# Editing a nanobody against a PqqD family protein

The target was a PqqD family protein from an Omnitrophica bacterium, possibly a single domain of it. Its binding site combined a largely hydrophobic surface between helices, an exposed strand edge and a rim of charged side chains.

Target sequence: MISKRMCRNEAIAWNVIEDKAVLLDRAEGRAIILNEVGSYIWRSLDTKMAASEIIALVSQHFNSGNIRIEKDIRFFLDELLRRDLIRMEEG

Starting nanobody (VHH): QVQLQESGGGLVQPGGSLRLSCAASGSVSKFYTTGWYRQAPGKQRELVAAIFSDGSTNYADSVKGRFTISRDNAKNTVYLQMNSLKPEDTAVYYCTARLEFIENPYWGQGTQVTVSS

Folding the sequences together gives this model.
């Protein structure tokens, strides 16, 4: 899919601690600690991006381009959307 | 919200069996790793068994051959079949789950397993 772009929900409190993004998920009342790849994705959303653009960036940055990483990234983005940590622009 | 709820604990005699279940609610259809930890009084929480997204499994040496972890993705449920139970298996058993790219896992509330005559 799909040229629709995603961005961070600006109401989410987060910070970088020891090179990892730590997000406050108020719906669950817990901090979410992203690993290296998750943190890179989160920080790349300073710029609105489609899923395909995010996959390309991650694959290039980590020298990893395979169908499994693509599937994992799409799943991760869907999870962030479901938690309202990121949002789709334009429906 | 991701919530994990264990069931199936109880009192059982040595040599007996129990099957623990962990039902996941929320959007949890694709965990990277799911598994079980246990904690006996005065001891640190220890890994018992884990099942990964590719179906591979990992067991603590103390339970190999006696315990089996399995997963039913349609029901968002993971199971721990515990056979040939010993008094040293007595503990609170916790279900855990981890999503890809997220380091900190989700934990259930725990279920007590007591192996005693």
């Amino acid at each position: 899919m799909i040229s629709k772009r995603m961005c961070r929900n600006e109401a989410i409190a987060w910070n970088v601690i020891e090179d990892k993004a730590v997000l406050l998920d108020r719906a669950e009342g817990r901090a979410i600690i992203l690993n290296e790849v998750g943190s890179y994705i989160w920080r790349s959303l300073d710029t609105k991006m489609a899923a395909s653009e995010i996959i390309a960036l991650v694959s290039q940055h980590f020298n990893s381009g395979n169908i499994r990483i693509e599937k994992d990234i799409r799943f991760f983005l869907d999870e962030l959307l479901r938690r309202d940590l990121i949002r789709m622009e334009e429906g | 919200q991701v919530q994990l709820q264990e069931s199936g604990g109880g009192l059982v005699q040595p040599g007996g069996s129990l099957r623990l279940s962990c039902a996941a609610s929320g959007s949890v259809s694709k965990f990277y790793t799911t598994g079980w930890y246990r904690q006996a009084p005065g001891k640190q929480r220890e890994l018992v068994a884990a099942i990964f997204s590719d179906g591979s499994t990992n067991y603590a040496d103390s339970v190999k051959g006696r315990f089996t972890i399995s997963r039913d993705n349609a029901k968002n449920t993971v199971y721990l079949q515990m056979n040939s139970l010993k008094p040293e298996d007595t503990a609170v058993y916790y279900c855990t789950a981890r999503l890809e790219f997220i380091e900190n896992p989700y934990w259930g509330q725990g279920t007590q397993v007591t192996v005693s005559s």

Residues are numbered sequentially along each chain, not by an antibody scheme. All structures and binding effects described here, however plausible, were computed rather than measured.

The starting binder made most of its contacts through CDR3. Its Phe101 lay against the helices, Glu103 and Asn104 ran along the strand, and Leu99 and Tyr106 met the rim, as did Lys30 of CDR1. Each mutant was made from and compared with the working design, meaning the best design up to that point.

1. The Ser27Gln/Leu99Ser/Phe101Leu/Asn104Asp edits greatly reduced predicted affinity. Binder Phe101 had nestled among target Val37, Gly38, Ile73 and Phe76, while binder Asn104 had hydrogen-bonded to the backbone of target Ala31 and Ile33. The mutant could not be placed reliably, so its contacts were unknown. Leucine may have filled the pocket less fully, and aspartate lacks the amide with which asparagine donates hydrogen bonds. The starting sequence remained the working design.

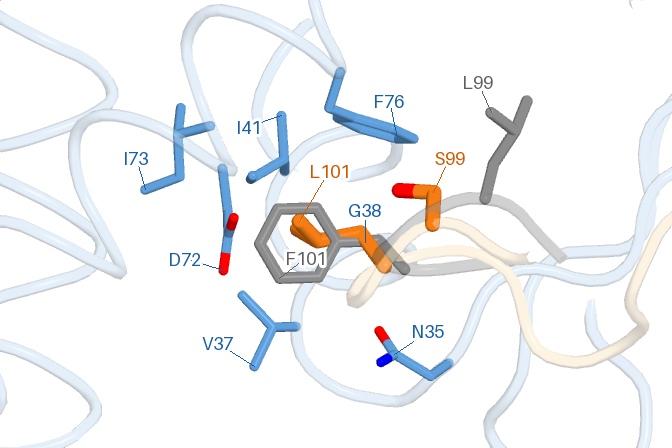
Phe101Leu and Leu99Ser with target Val37, Gly38, Ile73 and Phe76, with old side chains in gray, new ones in orange and target residues in blue. The close-ups each come from a single predicted structure, whose polar contacts are dashed; the description keeps to bonds found in a majority of the models.

2. The binder with Ser27Met/Phe101Ile/Pro105Ala/Tyr106Asp was expected to bind far less avidly than the working design, and was dropped. No dependable complex emerged. Besides the ring at binder position 101, it gave up Tyr106, which had hydrogen-bonded to target Glu28, Arg30 and Arg83. A short aspartate would probably struggle to span those partners, although no single edit could be blamed.

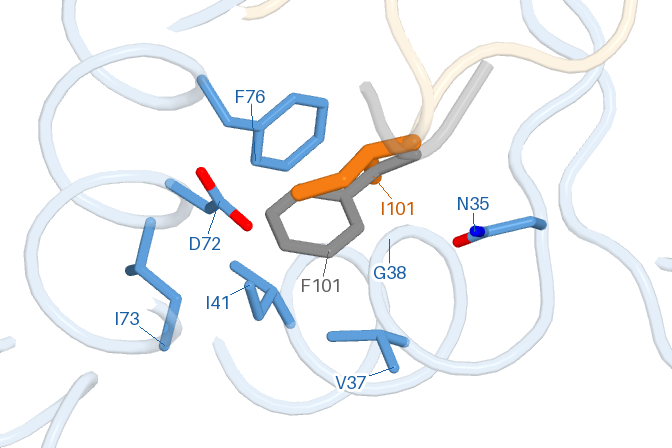
Phe101Ile with target Val37, Gly38, Ile41, Ile73 and Phe76.

3. On a quick pass, Lys30Val/Glu100Arg/Phe101Tyr/Asn104Gly seemed to hurt modelled binding severely. Binder Lys30 and Glu100 had each sat near a like charge, target Lys71 and Asp72 respectively, yet removing those pairings yielded no convincing pose. Any relief was perhaps outweighed by pushing a tyrosine hydroxyl into the hydrophobic pocket, or by deleting the Asn104 side chain that held the target's strand. None of these edits was kept.

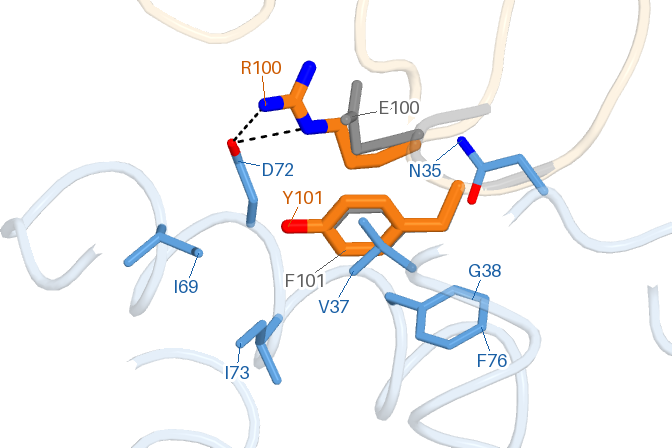
Phe101Tyr and Glu100Arg with target Asn35, Ile69, Asp72 and Phe76.

4. The Ser27Tyr/Ser29Glu/Leu99Gln/Glu103Gln edits were about neutral with respect to predicted affinity. Binder Tyr27 and Glu29 made new contacts with target Arg82 and Phe75 respectively, and binder Gln99 added a hydrogen bond to target Arg83. In exchange, binder Lys30 left target Phe75, and binder Gln103 offered target Lys20 a hydrogen bond in place of a salt bridge. Gains and losses may have cancelled, and the working design stayed as it was.

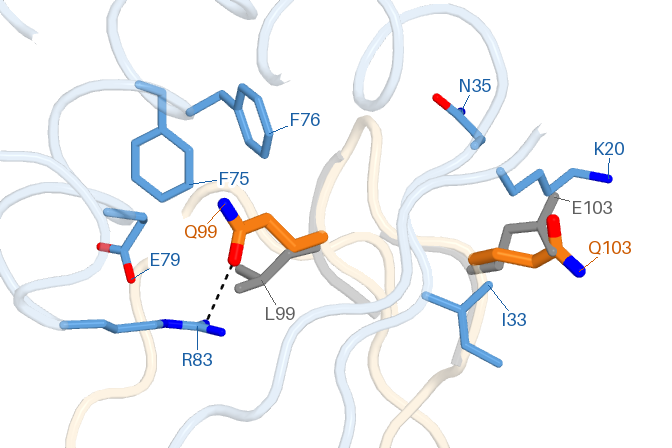
Glu103Gln and Leu99Gln with target Lys20, Ile33, Phe75, Glu79 and Arg83.

5. The binder with Lys30Arg was expected to bind about as avidly as the working design. The lysine had rested on target Phe75 near the positive target Lys71, whereas the arginine only grazed target Phe75 and Glu79. Exchanging one long, positive side chain for another apparently mattered little at this edge of the site, and the edit was not adopted here.

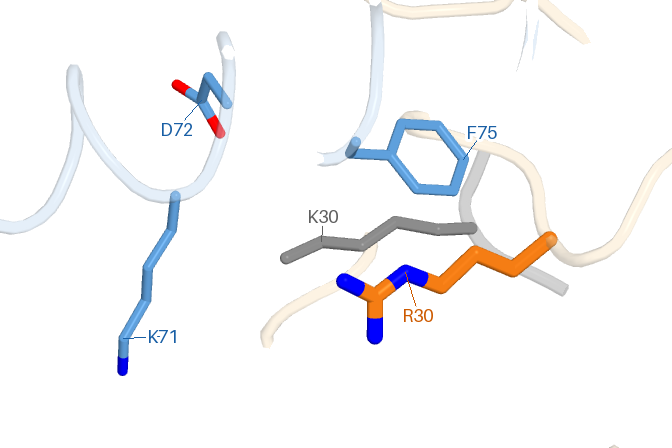
Lys30Arg with target Lys71, Asp72 and Phe75.

6. Glu103Arg seemed, in the prediction, to hurt binding badly. The binder's glutamate had formed a salt bridge with target Lys20 while its backbone paired with that of target Ile33. With arginine, no trustworthy arrangement was found. This lone edit showed that the position was sensitive, most likely because a bulkier, positive side chain now faced the target's lysine. Glutamate was retained.

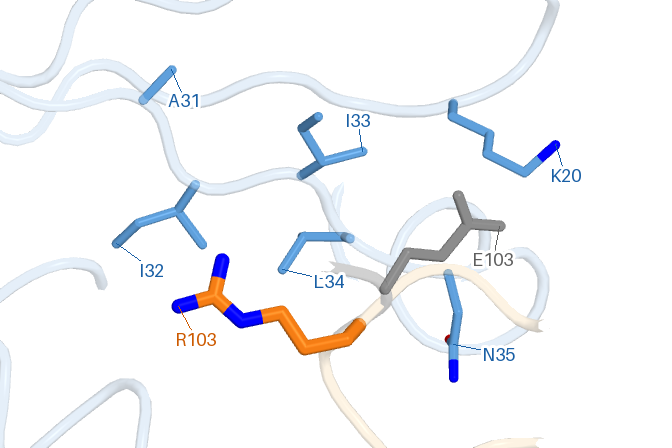
Glu103Arg with target Lys20, Ile33 and Asn35.

7. The Phe101Pro edit sharply reduced predicted affinity and was rejected. Binder Phe101 had both filled the pocket between the helices and made a backbone hydrogen bond with target Asn35. Proline has no aromatic ring or backbone NH, and it restricts the shape of a loop. It could therefore have disrupted both roles, though the model was too uncertain to show which.

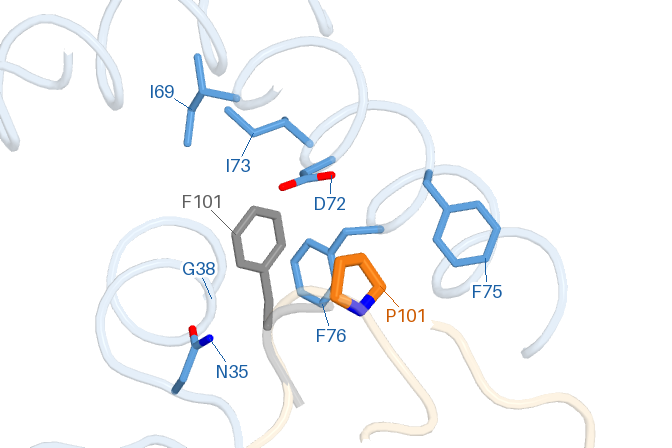
Phe101Pro with target Asn35, Gly38, Ile69, Ile73 and Phe76.

8. The binder with Lys30Arg/Ile102Tyr/Glu103Thr/Pro105Arg was predicted to bind much less avidly than the working design, and was set aside. Its position on the target was unresolved. Binder Ile102 had fitted against target Ile32 and Phe76, where tyrosine may have been too large, and binder Thr103 could not supply the salt bridge to target Lys20. Lys30Arg, neutral alone, was the least likely cause.

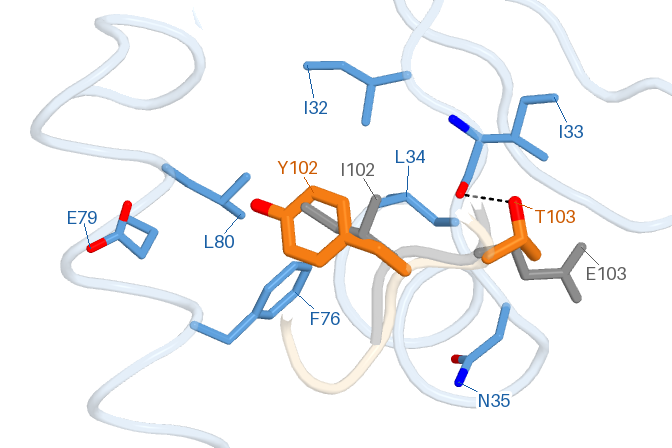
Ile102Tyr and Glu103Thr with target Ile32, Ile33, Asn35 and Phe76.

9. At a glance, Phe101Ile/Glu103Gln/Pro105Ser/Tyr106His seemed very damaging to computed binding. No reliable interface remained to inspect. Glu103Gln had been tolerated in mutant 4, so suspicion fell more on the other edits. Branched isoleucine probably fitted the pocket worse than flat phenylalanine, and histidine may not have reached the target partners of binder Tyr106. The working design was unchanged.

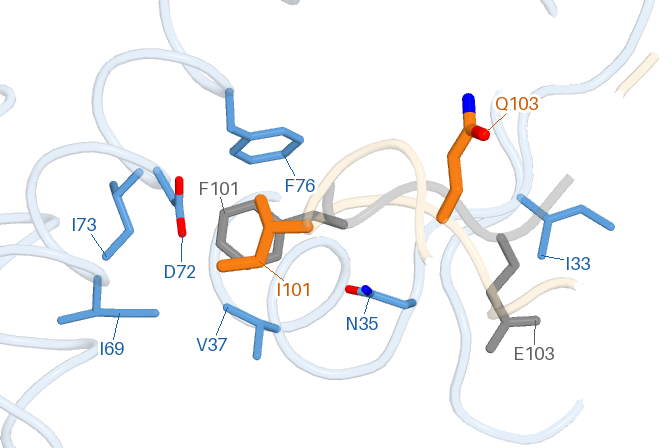
Phe101Ile and Glu103Gln with target Ile33, Asn35, Val37, Ile73 and Phe76.

10. The Tyr106Trp edit enhanced predicted affinity. Tryptophan still lay against target Glu28 and Arg30 and hydrogen-bonded to that glutamate, but lost tyrosine's hydrogen bonds to target Arg30 and Arg83. Elsewhere, binder Phe31 and Tyr32 settled onto target Phe75, with Tyr32 also hydrogen-bonding to target Glu79, while binder Lys30 withdrew from target Phe75 and Lys71. The benefit may thus have been indirect, arising from a better seating of CDR1. This mutant became the working design.

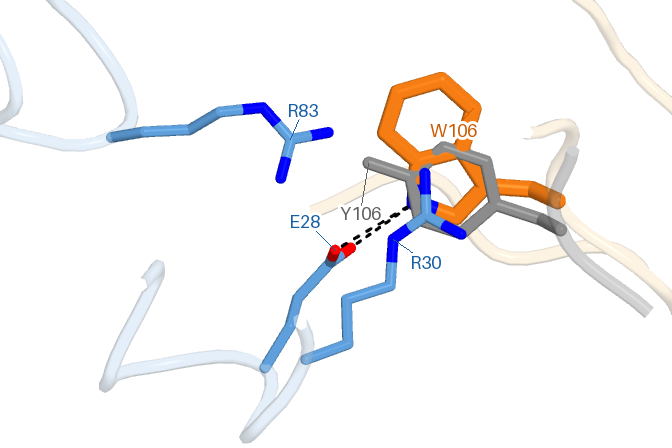
Tyr106Trp with target Glu28, Arg30 and Arg83.

11. The binder with Asp54His/Phe101Leu/Ile102Met/Glu103Thr was expected to bind far less avidly than the working design, and went no further. It found no well-defined seat on the target. Binder Asp54 had only brushed target Arg68, so the likelier cause lay in CDR3, where the edits shrank the pocket residue, reshaped its hydrophobic neighbour and removed the charge facing target Lys20.

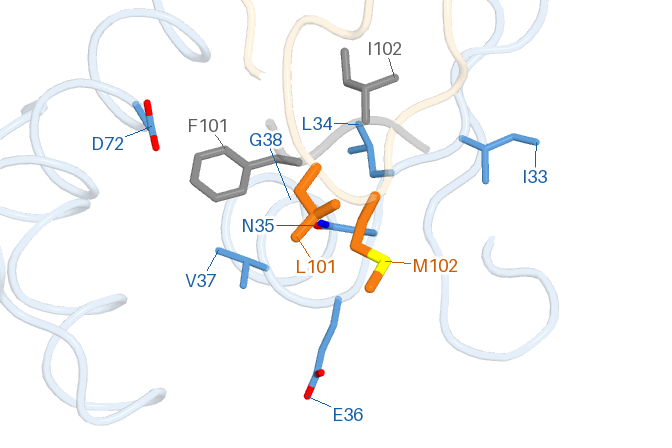
Phe101Leu and Ile102Met, laid onto the earlier design's pose, with target Ile33, Asn35, Val37 and Gly38.

12. A quick pass on Ser29Asp/Lys30Arg/Leu99Met/Trp106Tyr suggested that it helped modelled binding. Binder Ser29 had lacked a steady partner, but Asp29 formed salt bridges with target Arg68 and Lys71. Binder Arg30 leaned on target Phe75 as binder Phe31 and Tyr32 left it, and binder Met99 preserved leucine's contacts with target Phe75 and Glu79. The restored Tyr106 hydrogen-bonded to target Glu79 and Arg83. The new charge pairing was a plausible source of the gain, but was not tested alone. All four edits were carried forward.

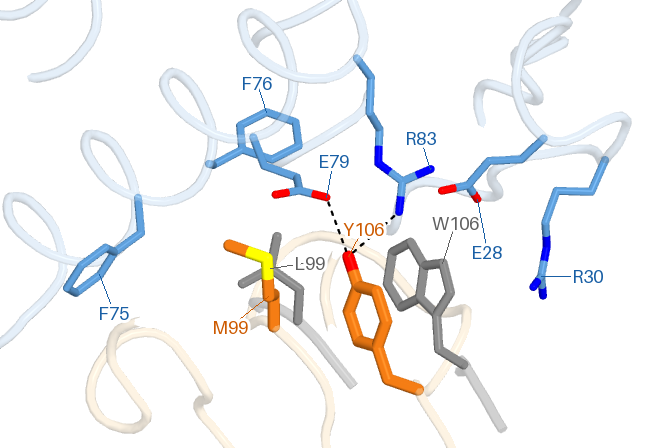
Trp106Tyr and Leu99Met with target Glu28, Arg30, Phe75, Glu79 and Arg83.

13. The Asp29Gly/Arg30Glu/Phe31Asp/Asn104Gly edits greatly reduced predicted affinity and were discarded. The glycines removed the side chains that had bridged to target Arg68 and Lys71 and hydrogen-bonded to the target's strand. The new acids at binder positions 30 and 31 might also have been repelled by target Asp72 or Glu79. Without a credible model of the complex, these explanations remained inferences.

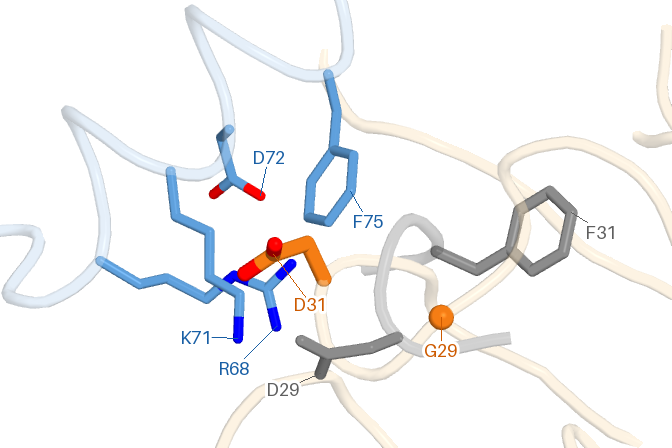
Asp29Gly and Phe31Asp, laid onto the earlier design's pose, with target Arg68, Lys71, Asp72 and Phe75.

14. The binder with Glu100Tyr/Phe101Leu/Ile102Thr/Asn104Thr was predicted to bind less avidly than the working design. Binder Leu101 stayed in the pocket and kept the backbone bond to target Asn35, but no longer reached target Ile41 or Asp72. Binder Thr104 held the backbone of target Ile33 but let go of target Ala31. Binder Tyr100 still touched target Asp72, and binder Thr102 met target Ile32 and Phe76. A less complete fit to both pocket and strand probably contributed to the decline, and the mutant was not kept.

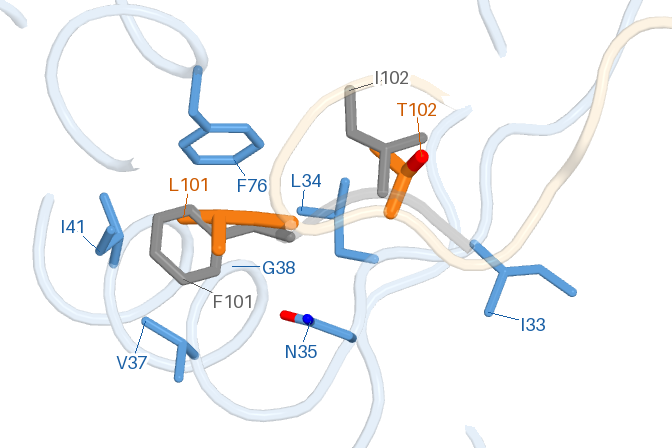
Phe101Leu and Ile102Thr with target Asn35, Val37, Gly38, Ile41 and Phe76.

15. Ser53Asn seemed binding-neutral in the prediction. At this CDR2 position, serine and asparagine both lay against target Arg68, consistent with one small polar side chain standing in for another. Elsewhere, binder Asp29 gained contact with target Phe75, while binder Glu100 came close to the like charge of target Asp72. The working design kept its serine.

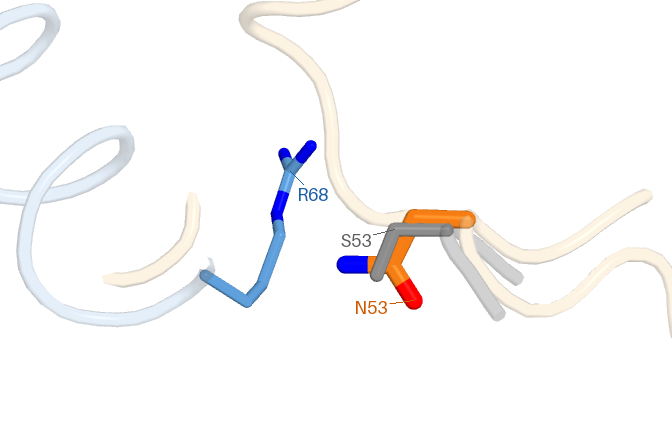
Ser53Asn with target Arg68.

16. The Asp29Glu/Ser53Leu/Glu103Asp/Tyr106Asn edits reduced predicted affinity and were not retained. Binder Glu29 kept a backbone hydrogen bond to target Arg68 but lost the salt bridges, despite having the same charge as aspartate. Binder Asn106 only skimmed target Arg83 and lacked tyrosine's hydrogen bonds. By contrast, binder Asp103 still paired with target Lys20, and binder Leu53 still touched target Arg68. The losses therefore pointed toward positions 29 and 106, where side-chain length appeared to matter.

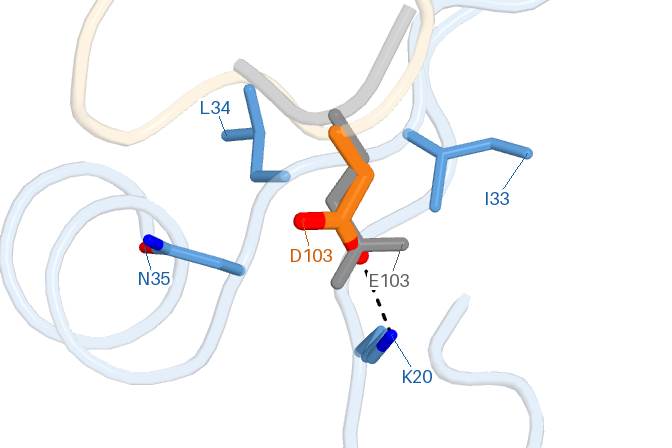
Glu103Asp with target Lys20, Ile33, Leu34 and Asn35.

17. The binder with Met99Ile/Phe101Gln/Ile102Val/Glu103Trp was expected to bind far less avidly than the working design, which stayed in place. The mutant could not be docked with any certainty. Polar glutamine was probably a poor substitute for phenylalanine among target Val37, Ile41, Ile73 and Phe76, and tryptophan put uncharged bulk where glutamate had complemented target Lys20.

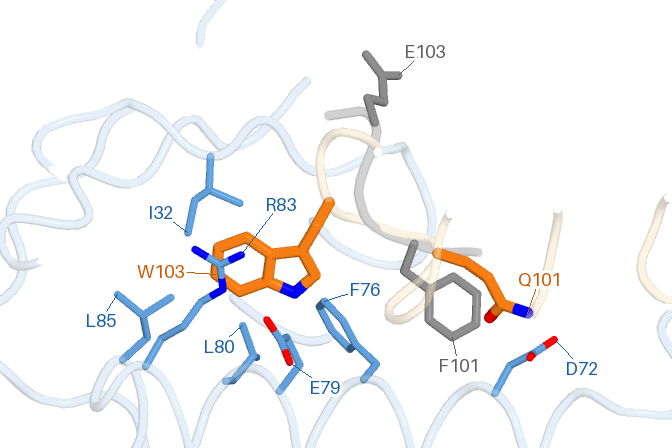
Phe101Gln and Glu103Trp, laid onto the earlier design's pose, with target Ile32, Asp72, Phe76 and Glu79.

18. On a quick pass, Tyr32Ala/Thr33Val/Phe52Ser/Ser53Asn seemed to help computed binding. Binder Tyr32 had made only glancing contact with target Asp72, and the binder's new Ala32, Val33 and Ser52 had no steady target partners. Binder Asn53 touched target Arg68 as serine had, and that edit had been neutral alone. Binder Glu100 also drew near the like charge of target Asp72. The contacts did not explain the gain, although removing two aromatic side chains may have let the loops settle differently. The mutant became the working design.

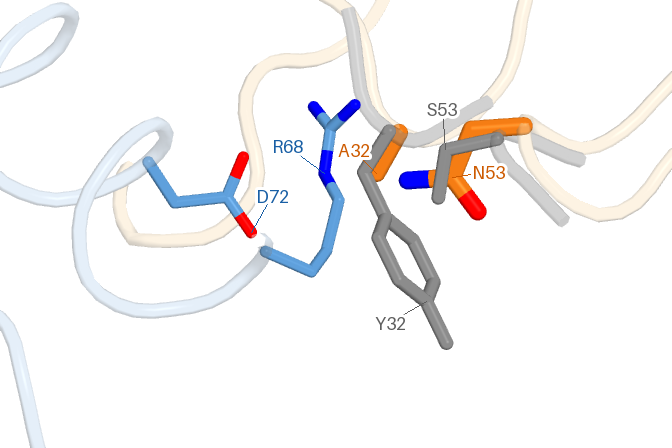
Ser53Asn and Tyr32Ala with target Arg68 and Asp72.

Mutant 18 was the best design overall, with a confidently modelled interface and far better predicted binding than the starting nanobody. It carried Ser29Asp/Lys30Arg/Tyr32Ala/Thr33Val/Phe52Ser/Ser53Asn/Leu99Met, with position 106 having returned to tyrosine.

Final sequence: QVQLQESGGGLVQPGGSLRLSCAASGSVDRFAVTGWYRQAPGKQRELVAAISNDGSTNYADSVKGRFTISRDNAKNTVYLQMNSLKPEDTAVYYCTARMEFIENPYWGQGTQVTVSS

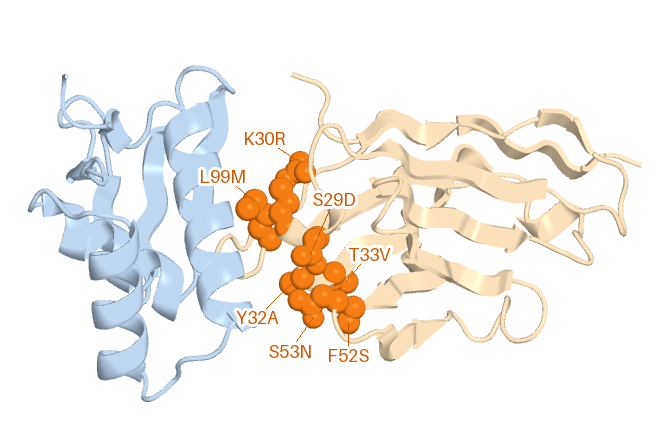
The whole final complex, with the target in pale blue, the binder in pale orange and side chains that differ from the start as orange spheres.

Against this target, the predictions favored preserving the centre of CDR3. Binder position 101 was best served by phenylalanine, filling the pocket lined by target Val37, Gly38, Ile41, Ile69, Ile73 and Phe76, with hydrophobic Ile102 beside it. Binder Glu103 supplied a negative charge for target Lys20, and binder Asn104 an amide for the backbone of target Ala31 and Ile33. Every mutant that altered position 101, 102 or 104 fared worse, though among those edits only Phe101Pro was tested alone.

Around that centre, the predictions favored a short acid at binder position 29 facing target Arg68 and Lys71, methionine or leucine at binder position 99 against target Phe75 and Glu79, and a large aromatic residue capable of hydrogen bonding at binder position 106. Arginine at binder position 30 and small side chains at 32 and 52 were supported only as parts of combinations. The clearest things to avoid were proline at 101 and arginine at 103. On the weaker evidence of combined edits, the predictions also disfavored smaller or more polar residues at 101, loss of the amide at 104 and short side chains at 106.